# Substitutions in an antibody Fv designed against FeoA

The target is a FeoA family protein from Eubacteriales: MTLDSVKRGQRVKILSIPDDMIRTQAIRFGIAEGAVVTCREIVPAGPVVISLHNQEIAIGRKLAKNIMVEAVVSSPEKALPDKIE

The starting binder is an antibody Fv: VH: EVQLVESGPALVKPTQTLTLTCSFSGFSLSSPGLALSWIRQPPGKALEWLALIMDLSRRDYITYSSSLKTRLTISKDTSKSQVVLTMTNMDPVDTATYYCARVRLDDDGVPMGMDLWGRGTLVTVSS VL: QPVLTQPPSASGTPGQRVTISCSGSSSNFGGLYISWYQQVPGTAPKLLIYGDNKRASGVPDRFSGSKSATSASLAISGLQSEDEADYYCAASDPGIITSTVFGGGTKLTVL

The site combines target strands, including R40, E41, V43, P47 and E56 to I59, with helices carrying M21 to F29 and R61 to L63. In the starting model, the binder's CDR-H2 loop lies against the strands, while CDR-L3 touches F29 and hydrogen-bonds to the backbone of G60.

Binder residues carry H: for heavy chain or L: for light chain, and target residues have no prefix. Numbering is sequential along each chain. All structures and outcomes here are computed, with no experimental measurements behind them.

## L:L32->E

Is predicted binding lower or higher after L:L32->E? Higher than in the starting design, so the substitution stays.

Neither leucine nor glutamate keeps contact with the target from this CDR-L1 position. Elsewhere, H:R58 gains a salt bridge with D82, but no direct contact explains the improvement.

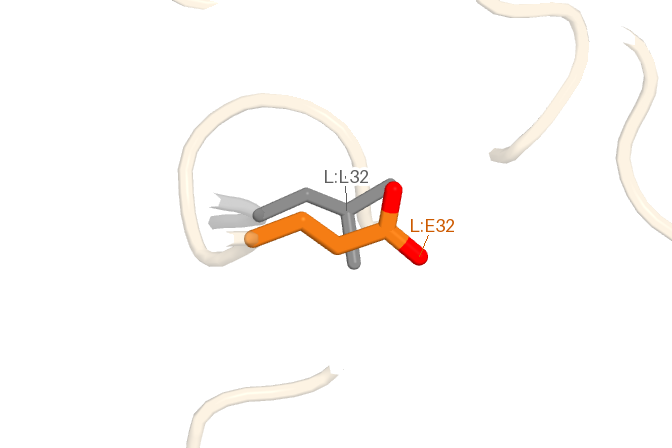
L:L32->E with the old binder laid onto the new pose, old side chain gray and new orange; target residues, blue in close-ups, are too distant to draw. The close-ups each come from a single predicted structure, whose polar contacts are dashed; only those that persist from model to model count as bonds in the text.

## H:R58->W, H:R59->P and L:N28->Y

What's the verdict on H:R58->W, H:R59->P and L:N28->Y together? Unfavorable: predicted binding is far weaker than in the best design so far.

In CDR-H2, H:R58 pairs with D82, despite sitting near the positive R8, and H:R59 pairs with E56. In CDR-L1, L:N28 hydrogen-bonds to Q25. The variant removes both charges and the amide, and cannot be placed reliably on the target. No single substitution can be blamed from this result.

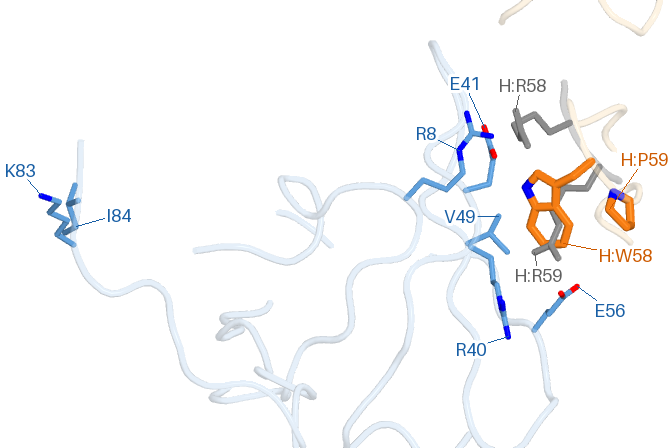
H:R58->W and H:R59->P beside target R8, E41 and E56.

## H:R59->P

Does H:R59->P alone improve predicted binding? No, it is a large regression.

The arginine rests against R40 and E41 as well as pairing with E56. With proline, no dependable pose emerges. Proline has little reach and restricts the backbone, so it may both give up packing and distort CDR-H2.

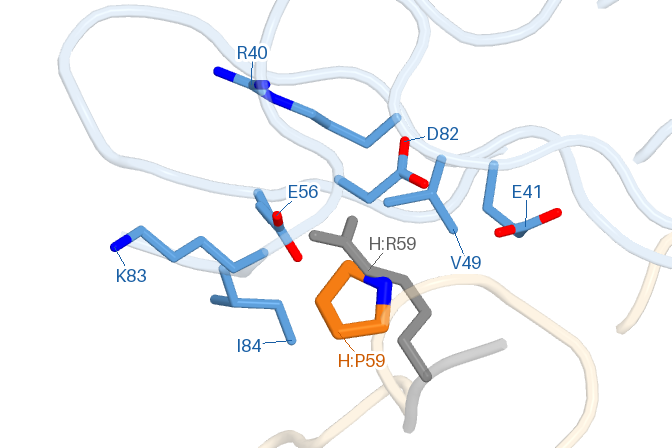
H:R59->P laid onto the earlier pose, near target R40, E41 and E56.

## L:N28->G

Keep or cut L:N28->G? Cut; modelled binding worsens sharply.

The asparagine lies against M21 and hydrogen-bonds to Q25. Glycine has no side chain for either job and may loosen the loop, which could explain why this variant's placement is uncertain.

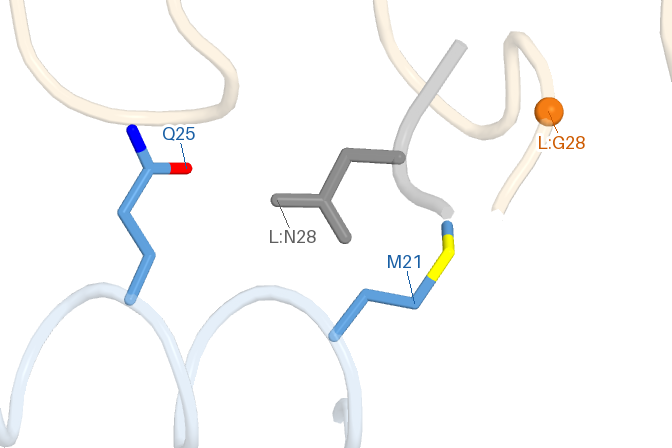
L:N28->G laid onto the earlier pose, with target M21 and Q25.

## H:D108->F, L:N28->S and L:I96->L

Is binding expected to be lower or higher after H:D108->F, L:N28->S and L:I96->L? Much lower, so all are dropped.

H:D108 in CDR-H3 touches R61 and K62 and shares a backbone hydrogen bond with R61. L:I96 in CDR-L3 sits against I22, Q25 and A26, on the helix that L:N28 also contacts. With all of these altered and no trustworthy pose, their effects cannot be separated.

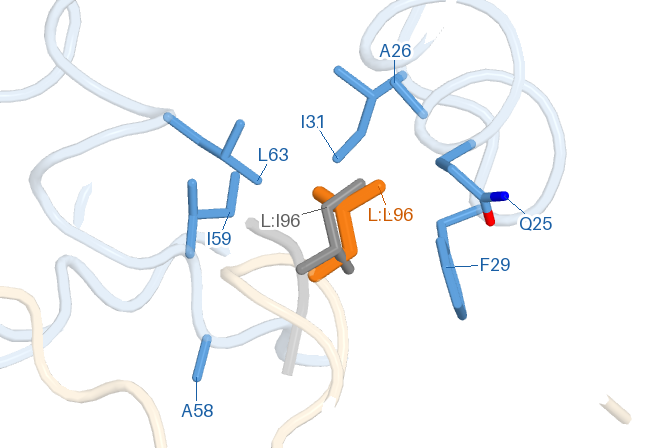
L:I96->L among target Q25, A26, F29 and I59.

## L:I97->Y

How does L:I97->Y fare? Unfavorably, with far weaker predicted binding.

This CDR-L3 isoleucine nestles against P47 and A58 and pairs its backbone with that of A58. The tyrosine variant has no convincing fit. Its ring may be too large to let the backbones meet.

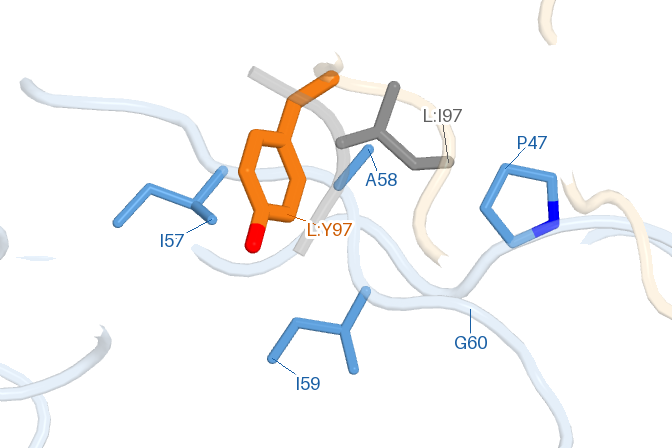
L:I97->Y laid onto the earlier pose, near target P47 and A58.

## H:R59->W

Is H:R59->W an improvement? No, computed binding declines.

Tryptophan cannot replace the salt bridge to E56, and its rigid rings may fit poorly where the flexible arginine runs past R40 and E41. The pose is too uncertain to confirm this, though the setback is smaller than with proline.

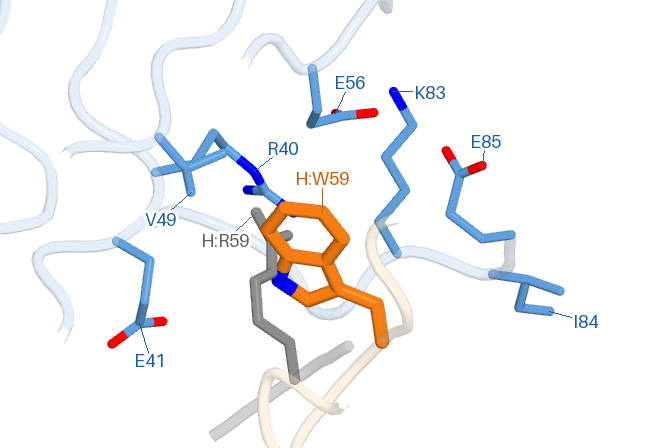
H:R59->W beside target R40, E41, V49 and E56.

## L:P94->E

What's the call on L:P94->E? Keep; predicted binding improves greatly.

Neither residue holds a steady target contact in this comparison, so contacts do not explain the gain. Removing proline may let CDR-L3 settle differently, and a negative charge may suit the helix bearing R61 and K62. The best design so far now carries L:E32 and L:E94.

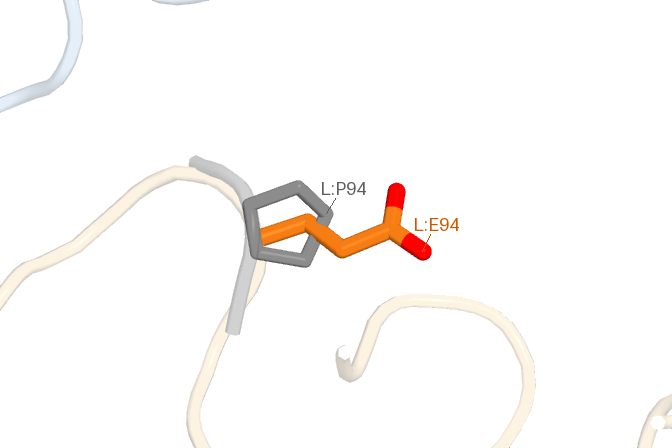
L:P94->E, with no target residue close enough to draw.

## H:S57->L

Does predicted binding fall or rise with H:S57->L? It falls steeply.

This serine has no persistent target contact in the best design so far, yet leucine leaves the complex without a reliable arrangement. Lost contacts offer no explanation, although a larger, oily side chain might disturb CDR-H2.

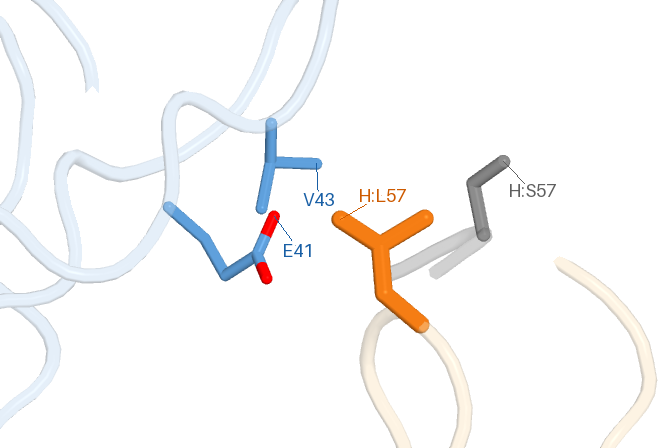
H:S57->L near target E41 and V43.

## H:L56->G, H:G109->E and L:T98->V

What's the verdict on H:L56->G, H:G109->E and L:T98->V? Unfavorable: much weaker modelled binding.

H:L56 in CDR-H2 covers the hydrophobic V43 and P47, H:G109 in CDR-H3 grazes P47, and L:T98 in CDR-L3 leans on F29. The variant has no clear pose. Stripping the leucine or bringing a charge toward P47 could be costly, but neither is tested alone.

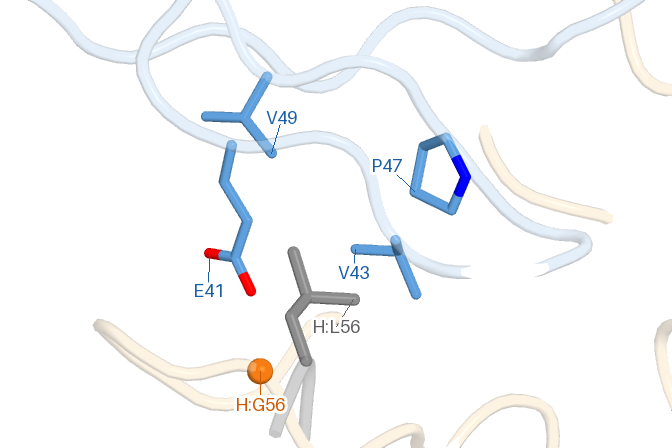
H:L56->G with target E41, V43, P47 and V49.

## H:R59->V, H:Y61->P and H:D108->G

Do H:R59->V, H:Y61->P and H:D108->G improve the design? No, they bring a large regression in predicted binding.

H:Y61 in CDR-H2 lies against I57 and A58 and hydrogen-bonds to the A58 backbone, a role proline is poorly built for. The side chains meeting E56, R61 and K62 change too. Any of these losses could contribute to the unsettled pose.

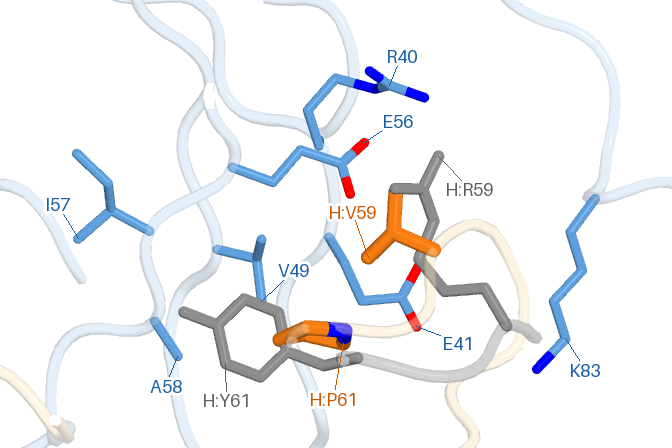
H:R59->V and H:Y61->P near target E41, E56, I57 and A58.

## L:G95->F

Keep, cut or indifferent on L:G95->F? Indifferent; predicted binding is about flat, and glycine stays.

Phenylalanine preserves the backbone hydrogen bond to G60 and adds packing against M21, I22, Q25, K62 and L63. Salt bridges form from L:D93 to R28 and from L:E94 to K62, and H:M54 meets P47, while L:I96 loses A26. There is evidently room for a ring, but the contacts leave the lack of benefit unexplained.

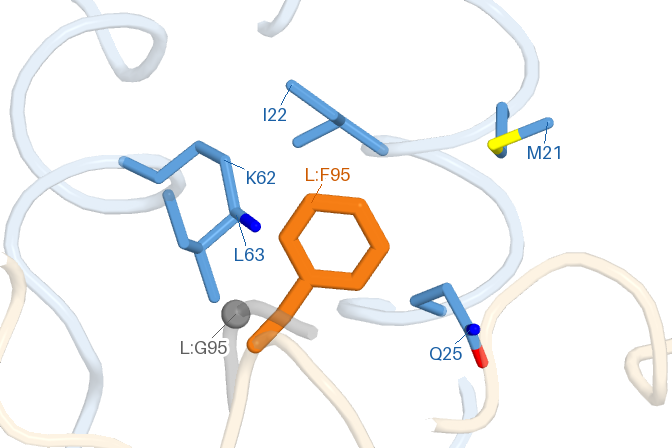
L:G95->F among target M21, I22, Q25, K62 and L63.

## H:R59->L, L:G31->N and L:G95->Y

Is computed binding lower or higher after H:R59->L, L:G31->N and L:G95->Y? Higher, and all three join the best design so far.

H:L59 gives up the E56 salt bridge but keeps contact with E41 and reaches the hydrophobic V49. L:Y95 retains the G60 backbone bond and lays its ring against I22, K62 and L63, while L:N31 in CDR-L1 only brushes M21 and I22. Elsewhere, H:R58 gains a backbone hydrogen bond with E41, H:Y61 meets V49, and L:S27 meets M21.

The E56 salt bridge is therefore dispensable in this setting, perhaps because nonpolar packing compensates. The credit belongs to the combination.

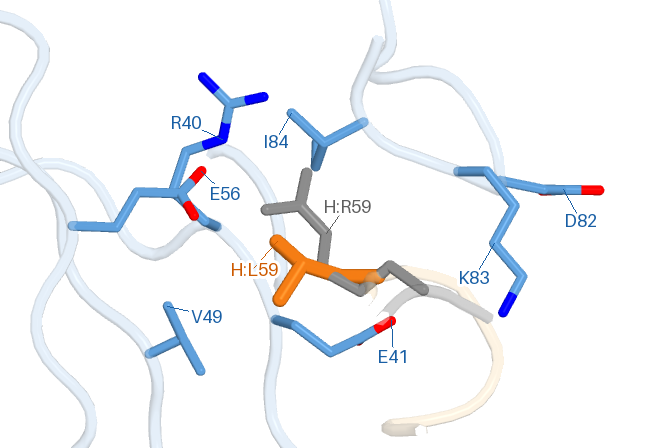
H:R59->L beside target E41, V49 and E56.

## H:Y61->W, L:S27->W and L:T98->L

How do H:Y61->W, L:S27->W and L:T98->L fare? Unfavorably: binding is predicted to be far weaker.

Each enlarges a residue already touching the target: H:Y61 at V49, I57 and A58, L:S27 at M21, and L:T98 at F29. Tyrosine's hydroxyl also disappears. Crowding is plausible, but there is no secure pose in which to locate it.

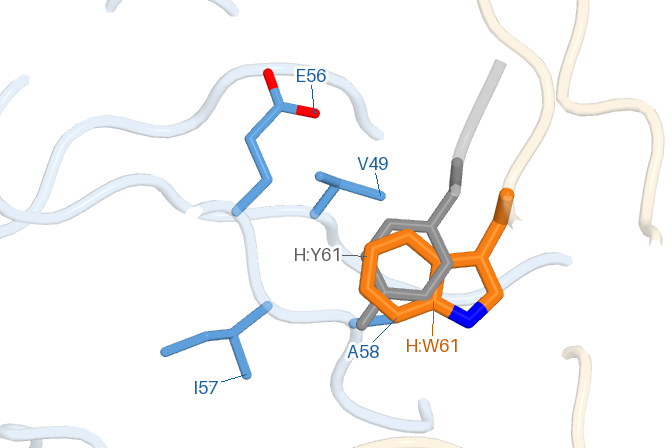
H:Y61->W with target V49, E56, I57 and A58.

## H:S57->W, L:N28->T and L:Y95->W

Is the variant with H:S57->W, L:N28->T and L:Y95->W an improvement? No, expected binding is weaker.

H:W57 keeps a backbone hydrogen bond that the serine now makes with K83, and adds packing against E41 and P44. L:W95 touches the same residues as tyrosine, while L:T28 keeps Q25 but loses M21.

Elsewhere, H:R58 gains a salt bridge to E41, L:N31 settles against M21 and L:D93 bonds to Q25. However, H:Y61 leaves V49, L:S27 leaves M21 and L:I96 leaves Q25. The lost packing may outweigh the additions.

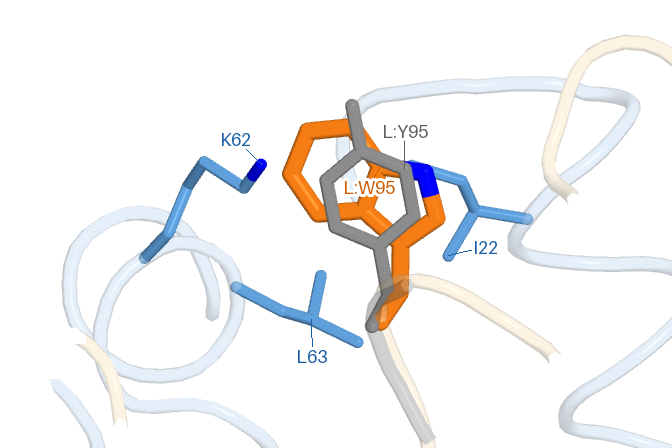
L:Y95->W against target I22, K62 and L63.

## L:I97->L

Keep or cut L:I97->L? Cut; predicted binding worsens.

Leucine preserves the contacts with P47 and A58, including the backbone bond. The losses appear elsewhere: H:L56 parts from V43, L:N28 from M21, and L:I96 from I57. Since tyrosine also fares poorly here, isoleucine's particular shape may help seat the whole binder.

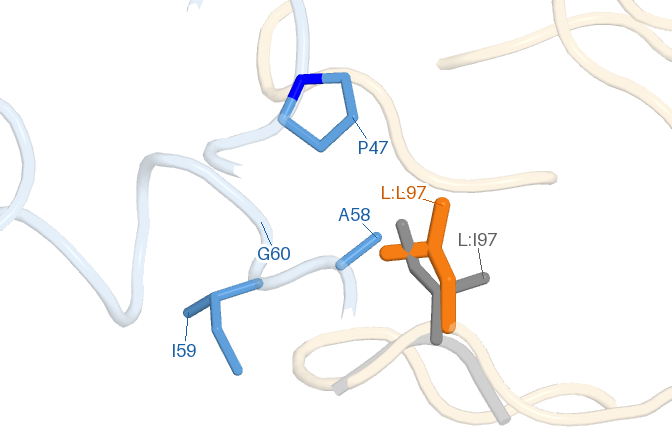
L:I97->L beside target P47, A58, I59 and G60.

## What this target wants from a binder

The overall best design carries H:R59->L, L:G31->N, L:L32->E, L:P94->E and L:G95->Y. Its interface is modelled with confidence, and its predicted binding is far better than at the start.

Its sequence is: VH: EVQLVESGPALVKPTQTLTLTCSFSGFSLSSPGLALSWIRQPPGKALEWLALIMDLSRLDYITYSSSLKTRLTISKDTSKSQVVLTMTNMDPVDTATYYCARVRLDDDGVPMGMDLWGRGTLVTVSS VL: QPVLTQPPSASGTPGQRVTISCSGSSSNFGNEYISWYQQVPGTAPKLLIYGDNKRASGVPDRFSGSKSATSASLAISGLQSEDEADYYCAASDEYIITSTVFGGGTKLTVL

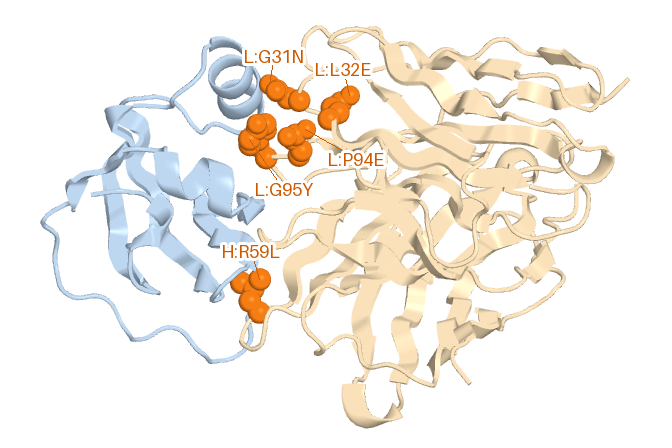
The whole final complex, target pale blue and binder pale orange, with side chains that differ from the start as orange spheres.

The predictions favor a CDR-L3 that bonds backbone to backbone with A58 and G60 and surrounds those bonds with packing. That means isoleucine at L:97, with L:I96 between the F29 helix and the I57 to I59 strand. Tyrosine fits at L:95, though phenylalanine there brings no gain alone. Glutamates at L:32 and L:94 each help without an initial steady contact, and L:E94 pairs with K62 in the final model.

Along the strands, the favored design has nonpolar side chains at H:54, H:56 and H:59 covering V43, P47 and V49, with H:Y61 bonding to A58. On the helices, it keeps L:N28 against M21 and Q25, and H:D108 against R61 and K62.

The predictions argue against proline or tryptophan at H:59, leucine at H:57, glycine at L:28, and leucine or tyrosine at L:97. They favor preserving the fit across both chains over simply adding bulk or contacts.